The target is a bacterial protein containing a YgjP-like metallopeptidase domain, and the binder is a 126-residue nanobody.

Target sequence: MLNAVTKKSIAYWDDADDLRWAVRHWASKINVNLAEIHLRLMTQKWASISTRGRLTLNTELLEVPRHLGEYVIVHELVHLLVPNHGKVFKSFMSAYMPDWEVCDDALKDYVAIAR

Starting nanobody: QVQLQESGGGLVQAGGSLRLSCAASERILSLRPVGWFRQGPGKEREFAAAILMRLGTTYYADSVKGRFTISRDNDKNTVYLQMNSLKPDDTAVYYCAASRPILLGRYYLPELYDYWGQGTQVTVSS

Backbone model:
């Protein structure tokens, strides 16, 4: 649980350009090439990436804490290296983002569950 | 529990304007989103507009786009719906609604909103 009483403030996104910059930053760190970066409102998903490197991010990521949005970015970029969610995928995630499982759990709390 | 109270409804002639307000009992920055729904006589409840409270991103139903403007004042814990160029077809009970979780583009689905106001009547005479 994030708590202002502990003097840690949650960083948020300033705008869409902030999100685009983070994508380029992480693509460089992971050493993958992106063909396109698209921001649009998406239904029922945070992001998608094609095998050719077309990344689409849900603009609603701007409403979640920065670190959780970075988790989504890293998750999609690692799919350019590993297409499924097996042990290799999890190893890459742990290497780039050691707390990725905590981020995944926290992100689920941000989404309404269909009734 | 978030309590929402609408105000600003009334009778207006076609072509006129009204501003609805939705006051929240809690800080509205925790709501993602706040929206307006309406239910006209003999019609199903339908989405009108929504706003995401942190950056002010807005969404509109096609039937009101260009005529209605949703806005917020985070310091007053209030969301507004400015309704211009009103038509008799805009006659409805208008409901303010809110969700704490993000809706992932499903802002038009009333079943995903957990908190609702009691509604305010808007009547547009010809």
């Amino acid at each position: 649980m994030l708590n202002a009483v502990t003097k840690k403030s949650i960083a948020y996104w300033d705008d869409a350009d902030d999100l685009r910059w983070a994508v380029r930053h992480w693509a460089s760190k992971i050493n993958v090439n992106l063909a396109e970066i698209h921001l649009r409102l998406m239904t029922q998903k945070w992001a998608s990436i094609s095998t050719r490197g077309r990344l689409t991010l849900n603009t609603e990521l701007l409403e979640v804490p920065r670190h959780l949005g970075e988790y989504v970015i890293v998750h999609e970029l690692v799919h350019l290296l590993v297409p499924n969610h097996g042990k290799v995928f999890k190893s890459f995630m742990s290497a780039y983002m050691p707390d990725w499982e905590v981020c995944d759990d926290a992100l689920k709390d941000y989404v309404a569950i269909a009734r | 529990q978030v309590q929402l109270q609408e105000s600003g409804g009334g009778l207006v002639q076609a072509g006129g304007s009204l501003r609805l307000s939705c006051a929240a009992s809690e800080r509205i920055l925790s709501l993602r989103p706040v929206g307006w729904f309406r239910q006209g006589p003999g019609k199903e409840r339908e989405f009108a507009a929504a706003i995401l409270m942190r950056l002010g991103t807005t969404y509109y139903a096609d039937s009101v786009k260009g005529r209605f403007t949703i806005s917020r004042d985070n310091d007053k814990n209030t969301v507004y719906l400015q309704m211009n160029s009103l038509k008799p077809d805009d006659t409805a009970v208008y409901y303010c609604a809110a969700s704490r979780p993000i809706l992932l583009g499903r802002y038009y689905l009333p079943e995903l909103y957990d908190y609702w106001g009691q509604g305010t009547q808007v009547t547009v005479s010809s």

The site combines target helix residues, including Glu60, Leu62, Glu63 and Tyr110, with loop residues at Tyr12, Leu41 to Trp46, and Val111 to Ala114. The nanobody approaches mainly through CDR2 and CDR3 and is numbered sequentially, not by an antibody scheme. All structures and outcomes below are computed predictions, and none has been checked by experiment. Each round mutates the baseline, the best design up to that point.

## Round 1: G105R

If G105R is tested, it should come out far behind the baseline. The backbone of binder Gly105, in CDR3, hydrogen-bonds to target Glu60, whereas the variant has no reliable bound pose. Although arginine could pair with glutamate, the loop probably lacks room for it or needs glycine's conformational freedom.

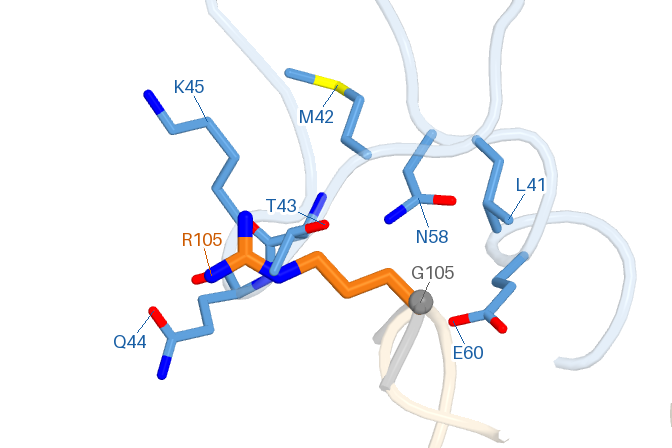
G105R overlaid on the earlier pose near target Gln44, Asn58 and Glu60, with the old side chain gray, the new one orange and target residues blue. Dashes in these pictures mark polar contacts in a single prediction; the text goes by what most predictions agree on, which may be fewer bonds.

## Round 2: R32A and P101R

Together, R32A and P101R are predicted to stabilize the complex. In CDR1, Ala32 gives up the contact that Arg32 makes with target Tyr110. In CDR3, Arg101 keeps the proline's packing on target Val111 and Ala112, adds Tyr110, and hydrogen-bonds to the backbone of Asp109. Binder Leu112 also gains contact with target Ile113. The new arginine may take over the old one's role, although the two effects cannot be separated. Both mutations enter the baseline.

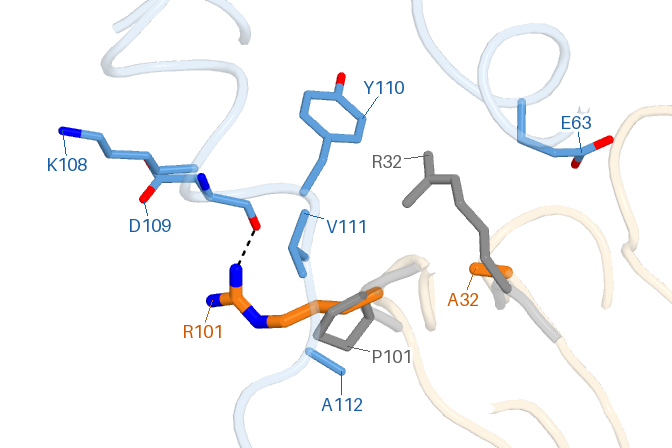
P101R and R32A with target Asp109, Tyr110, Val111 and Ala112.

## Round 3: Y59M and L104S

With Y59M and L104S installed, the nanobody is expected to prove an inferior binder. Met59 in CDR2 packs on target Leu41, as the tyrosine does. Ser104 in CDR3 retains the backbone hydrogen bonds to target Gln44 and Glu60 and adds another to Gln44, but loses the leucine's packing against Lys45, Trp46 and Val111. Binder Tyr107 also gains a bond to target Glu60, yet these polar additions apparently do not repay the lost nonpolar contact.

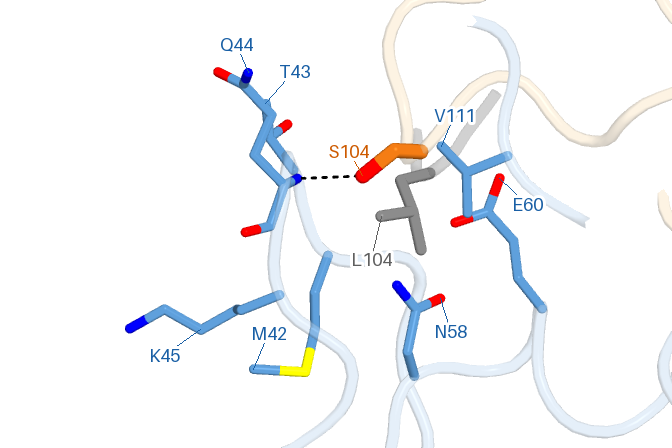
L104S with target Gln44, Lys45, Glu60 and Val111.

## Round 4: I102Y and L103N

A variant carrying I102Y and L103N should fall far behind the baseline. Binder Ile102 sits among target Trp46, Glu60, Glu63 and Tyr110 and forms backbone hydrogen bonds with Tyr110 and Ala112, while binder Leu103 only grazes the target. The variant cannot be placed with confidence. Crowding by the tyrosine is plausible, but the asparagine may contribute.

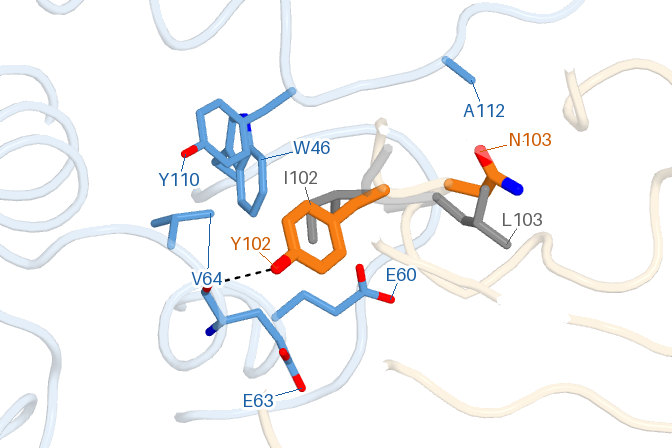
I102Y and L103N with target Trp46, Glu60, Glu63 and Tyr110.

## Round 5: I102F

On its own, I102F is predicted to destabilize the complex severely. Binder Phe102 keeps the isoleucine's partners and also reaches target Val64, while binder Leu112 loses target Ile113. These contacts do not explain so large a penalty. Taken with round 4, the result suggests that an aromatic ring fits this pocket poorly.

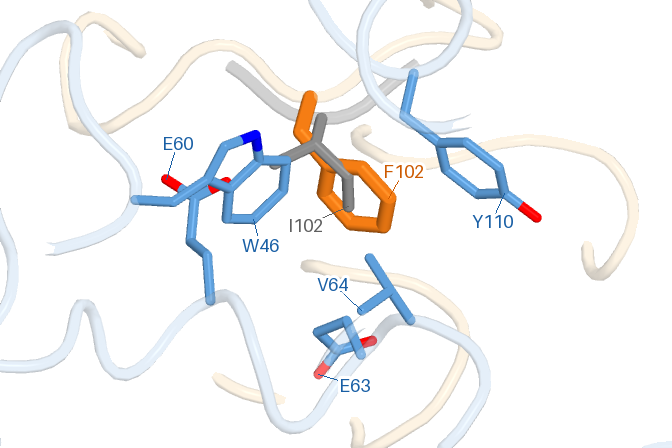
I102F with target Trp46, Glu60, Glu63, Val64 and Tyr110.

## Round 6: L52Y, S99Y and R101K

With L52Y, S99Y and R101K, the nanobody is expected to be a far weaker binder. Tyr52 in CDR2 keeps the leucine's contact with target Glu63 and adds a hydrogen bond to Glu60. Tyr99 in CDR3 packs on target Ala112, which the serine only brushes. However, Lys101 lacks the arginine's bond to the target Asp109 backbone, binder Arg106 loses its bond to target Ala112, and binder Leu112 loses packing. The added bulk may displace CDR3, although no mutation is isolated.

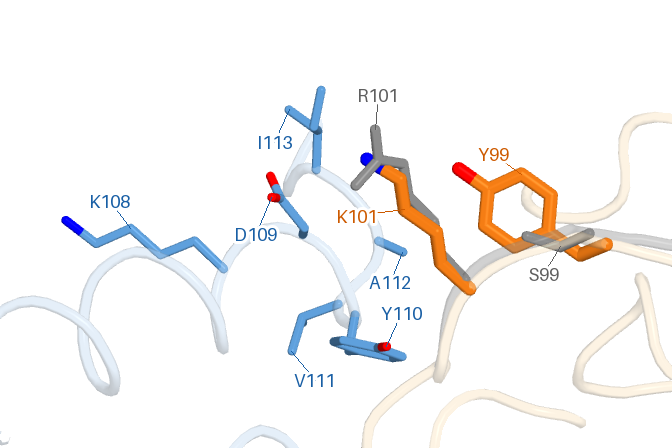
R101K and S99Y with target Asp109, Tyr110, Val111 and Ala112.

## Round 7: Y59F, L104R and L112Y

If Y59F, L104R and L112Y are tested together, they should trail the baseline by a wide margin. In the baseline, binder Tyr59 rests on target Leu41, binder Leu104 on target Trp46 and Val111, and binder Leu112 on target Ala112 to Ala114. No dependable pose emerges for the variant. Placing a charge in the largely nonpolar seat of Leu104 is one possible cause.

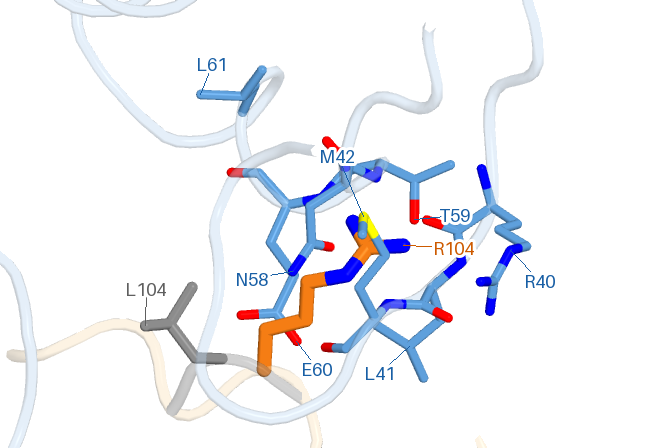
L104R overlaid on the earlier pose near target Leu41, Met42, Asn58 and Glu60.

## Round 8: R54E, I102V and L112S

The predicted effect of R54E, I102V and L112S is a strong destabilization of the complex. Binder Arg54, in CDR2, packs on target Tyr12 and Glu63 and hydrogen-bonds to the backbones of Trp13 and Leu62. A glutamate side chain cannot donate those bonds and may repel Glu63, while the other two mutations shrink side chains that pack against the target. The variant has no trustworthy pose, so these reasons remain conjecture.

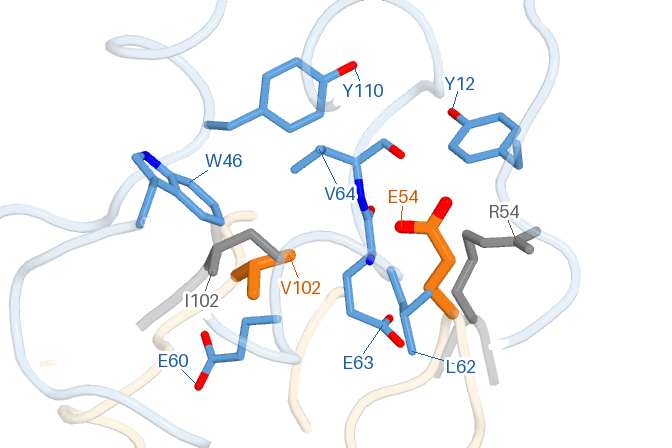
I102V and R54E overlaid on the earlier pose near target Tyr12, Trp46, Leu62 and Glu63.

## Round 9: M53I

With M53I installed, the nanobody is expected to prove a superior binder. Met53 in CDR2 only skims target Glu63, and Ile53 has no persistent target contact. Binder Arg54 and Leu55 even lose some contacts with Glu63, so the interface does not explain the gain. The branched side chain may instead steady the loop. M53I joins the baseline.

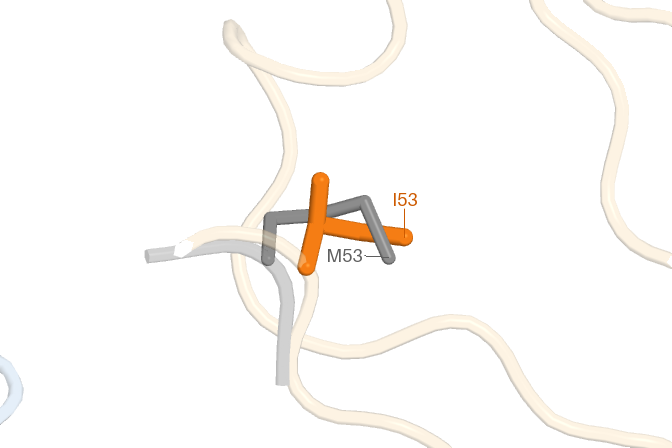
M53I, with no target residue close enough to be drawn.

## Round 10: L104F, R106V and E111F

The combination of L104F, R106V and E111F should finish far behind the baseline. Within CDR3, it enlarges the closely packed Leu104, removes the arginine that contacts target Thr43 and Gln44 and bonds to the Ala112 backbone, and replaces a glutamate lying against target Ala114. The variant's placement is uncertain, and any of the three could be responsible.

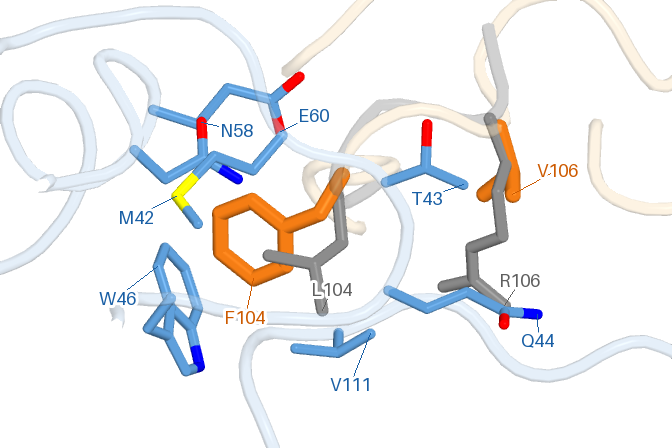
L104F and R106V overlaid on the earlier pose near target Thr43, Gln44, Trp46 and Val111.

## Round 11: P33T and L55S

P33T and L55S are computed to destabilize the complex. Position 33 in CDR1 makes no lasting target contact as either residue. Ser55 in CDR2 keeps the leucine's contact with target Leu62 and adds side-chain and backbone hydrogen bonds to Glu63. Binder Arg54 trades its bond to target Leu62 for one to Glu63, and binder Leu112 loses target Ile113. The cost could lie in these shifts or in removing a proline that shapes CDR1.

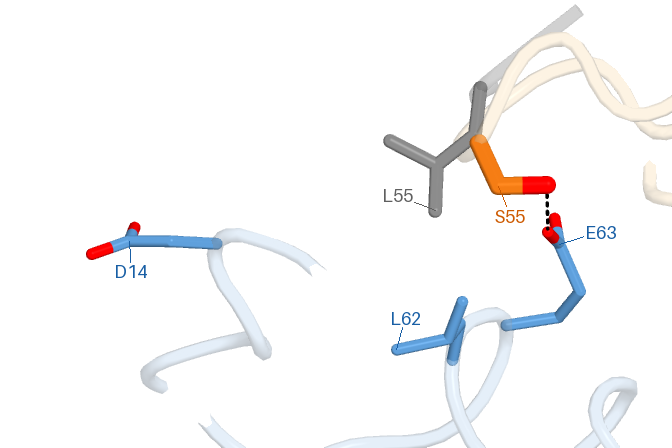
L55S with target Asp14, Leu62 and Glu63.

## Round 12: R54N

With R54N, the nanobody is predicted to be a much poorer binder. In the current baseline, binder Arg54 packs on target Tyr12, bonds to the Trp13 and Leu62 backbones, and forms a salt bridge with Glu63. Asn54 retains only hydrogen bonds to Glu63, suggesting that arginine's reach and charge matter here.

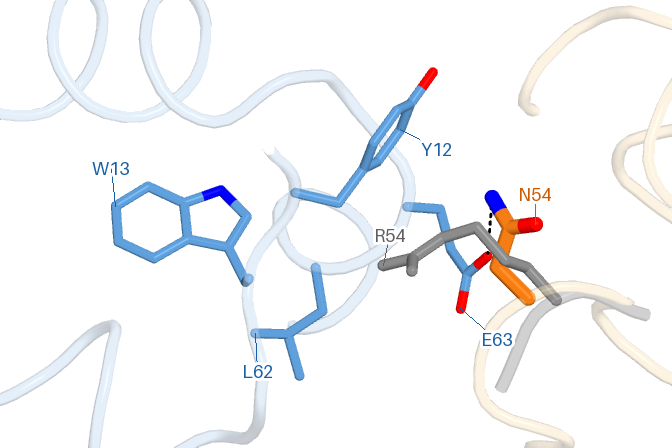
R54N with target Tyr12, Trp13, Leu62 and Glu63.

## Round 13: L52G

If L52G is tested, it should land far below the baseline. Binder Leu52 packs on target Glu63, which Gly52 scarcely reaches. Removing the side chain probably leaves a gap and may loosen CDR2.

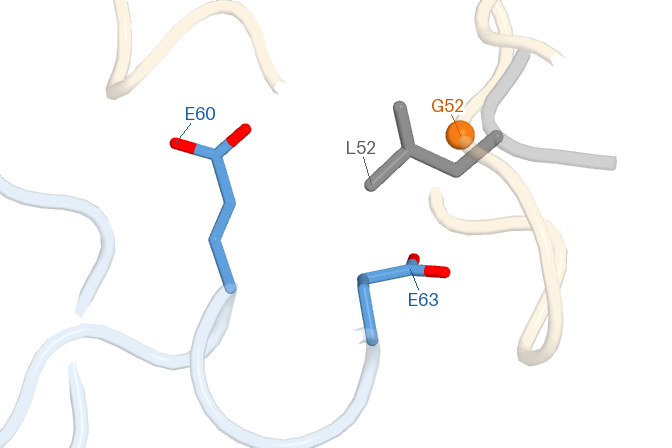
L52G with target Glu60 and Glu63.

## Round 14: L55S, T57R and R101P

In the model, L55S, T57R and R101P greatly destabilize the complex, and no pose can be assigned with confidence. In the baseline, binder Leu55 packs on target Leu62, binder Thr57 lightly touches target Glu63, and binder Arg101 lies along target Tyr110 to Ala112. Ser55 and Pro101 each appear in earlier designs that dock, which points tentatively to Arg57 or to the combination.

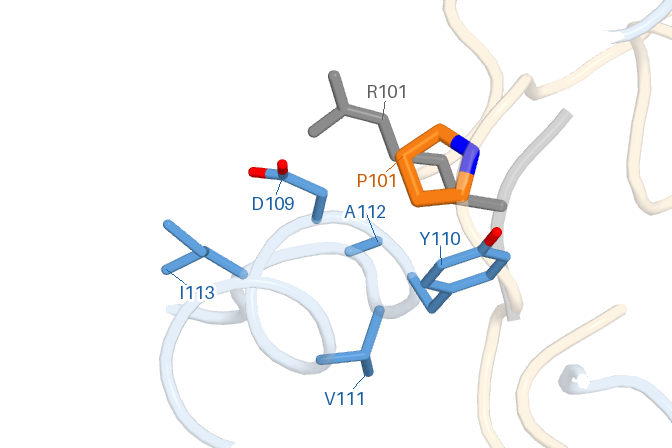
R101P with target Asp109, Tyr110, Val111 and Ala112.

## Round 15: L52N, L55S and T57I

With L52N, L55S and T57I installed, the nanobody is expected to prove a better binder. Asn52 preserves the leucine's packing on target Glu63. Ser55 stays against target Leu62 and adds two hydrogen bonds to Glu63, and position 57 moves its light contact from Glu63 to target Thr59 and Leu62. The same serine bonds accompany a loss in round 11, so the gain probably depends on the accompanying residues. All three mutations are kept.

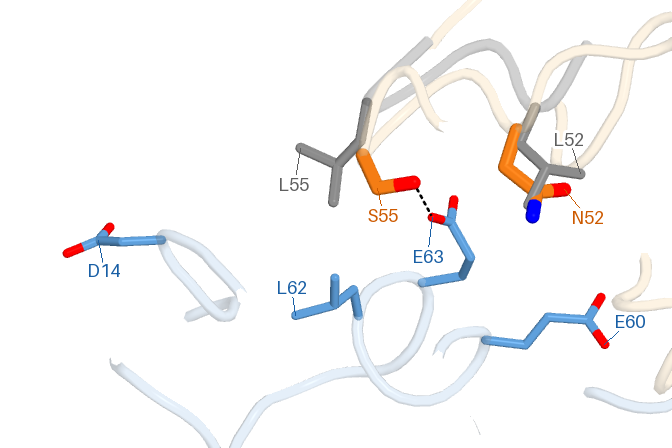
L55S and L52N with target Glu60, Leu62 and Glu63.

## What the predictions favor

The best design carries R32A, L52N, M53I, L55S, T57I and P101R. It has a confidently modelled interface and is predicted to bind far better than the starting nanobody.

Final nanobody: QVQLQESGGGLVQAGGSLRLSCAASERILSLAPVGWFRQGPGKEREFAAAINIRSGITYYADSVKGRFTISRDNDKNTVYLQMNSLKPDDTAVYYCAASRRILLGRYYLPELYDYWGQGTQVTVSS

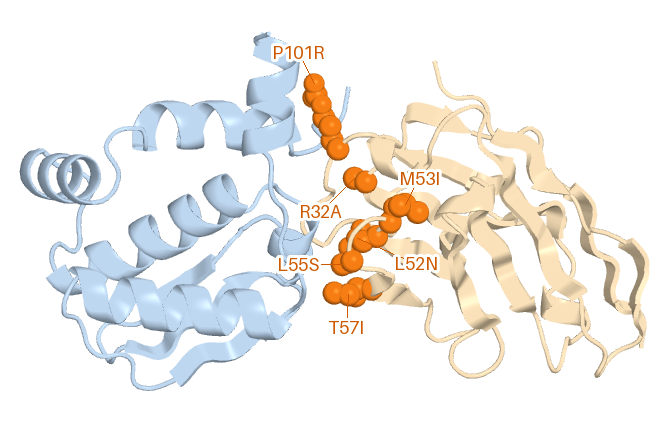
The final complex, with the target pale blue, the binder pale orange and side chains that differ from the start as orange spheres.

In CDR3, the predictions favor aliphatic side chains of moderate size: Ile102 between target Trp46 and Tyr110, and Leu104 against target Trp46 and Val111. Backbone hydrogen bonds tie these two and Gly105 to target Gln44, Glu60, Tyr110 and Ala112. Binder Arg101 and Arg106 reach the target backbone on either side, and binder Leu112 covers target Ala112 and Ala114.

In CDR2, they favor a long, positive Arg54 between target Tyr12 and Glu63, a medium-sized side chain at 52, and isoleucine at 53. Ser55 suits the acidic Glu63 when accompanied by Asn52 and Ile57, while binder Tyr59 and Tyr107 cover target Leu41.

The clearest things to avoid are an aromatic ring at binder position 102, arginine at 105, a shortened side chain at 54 and glycine at 52. Every replacement of Leu104 also fares worse, although always alongside other mutations.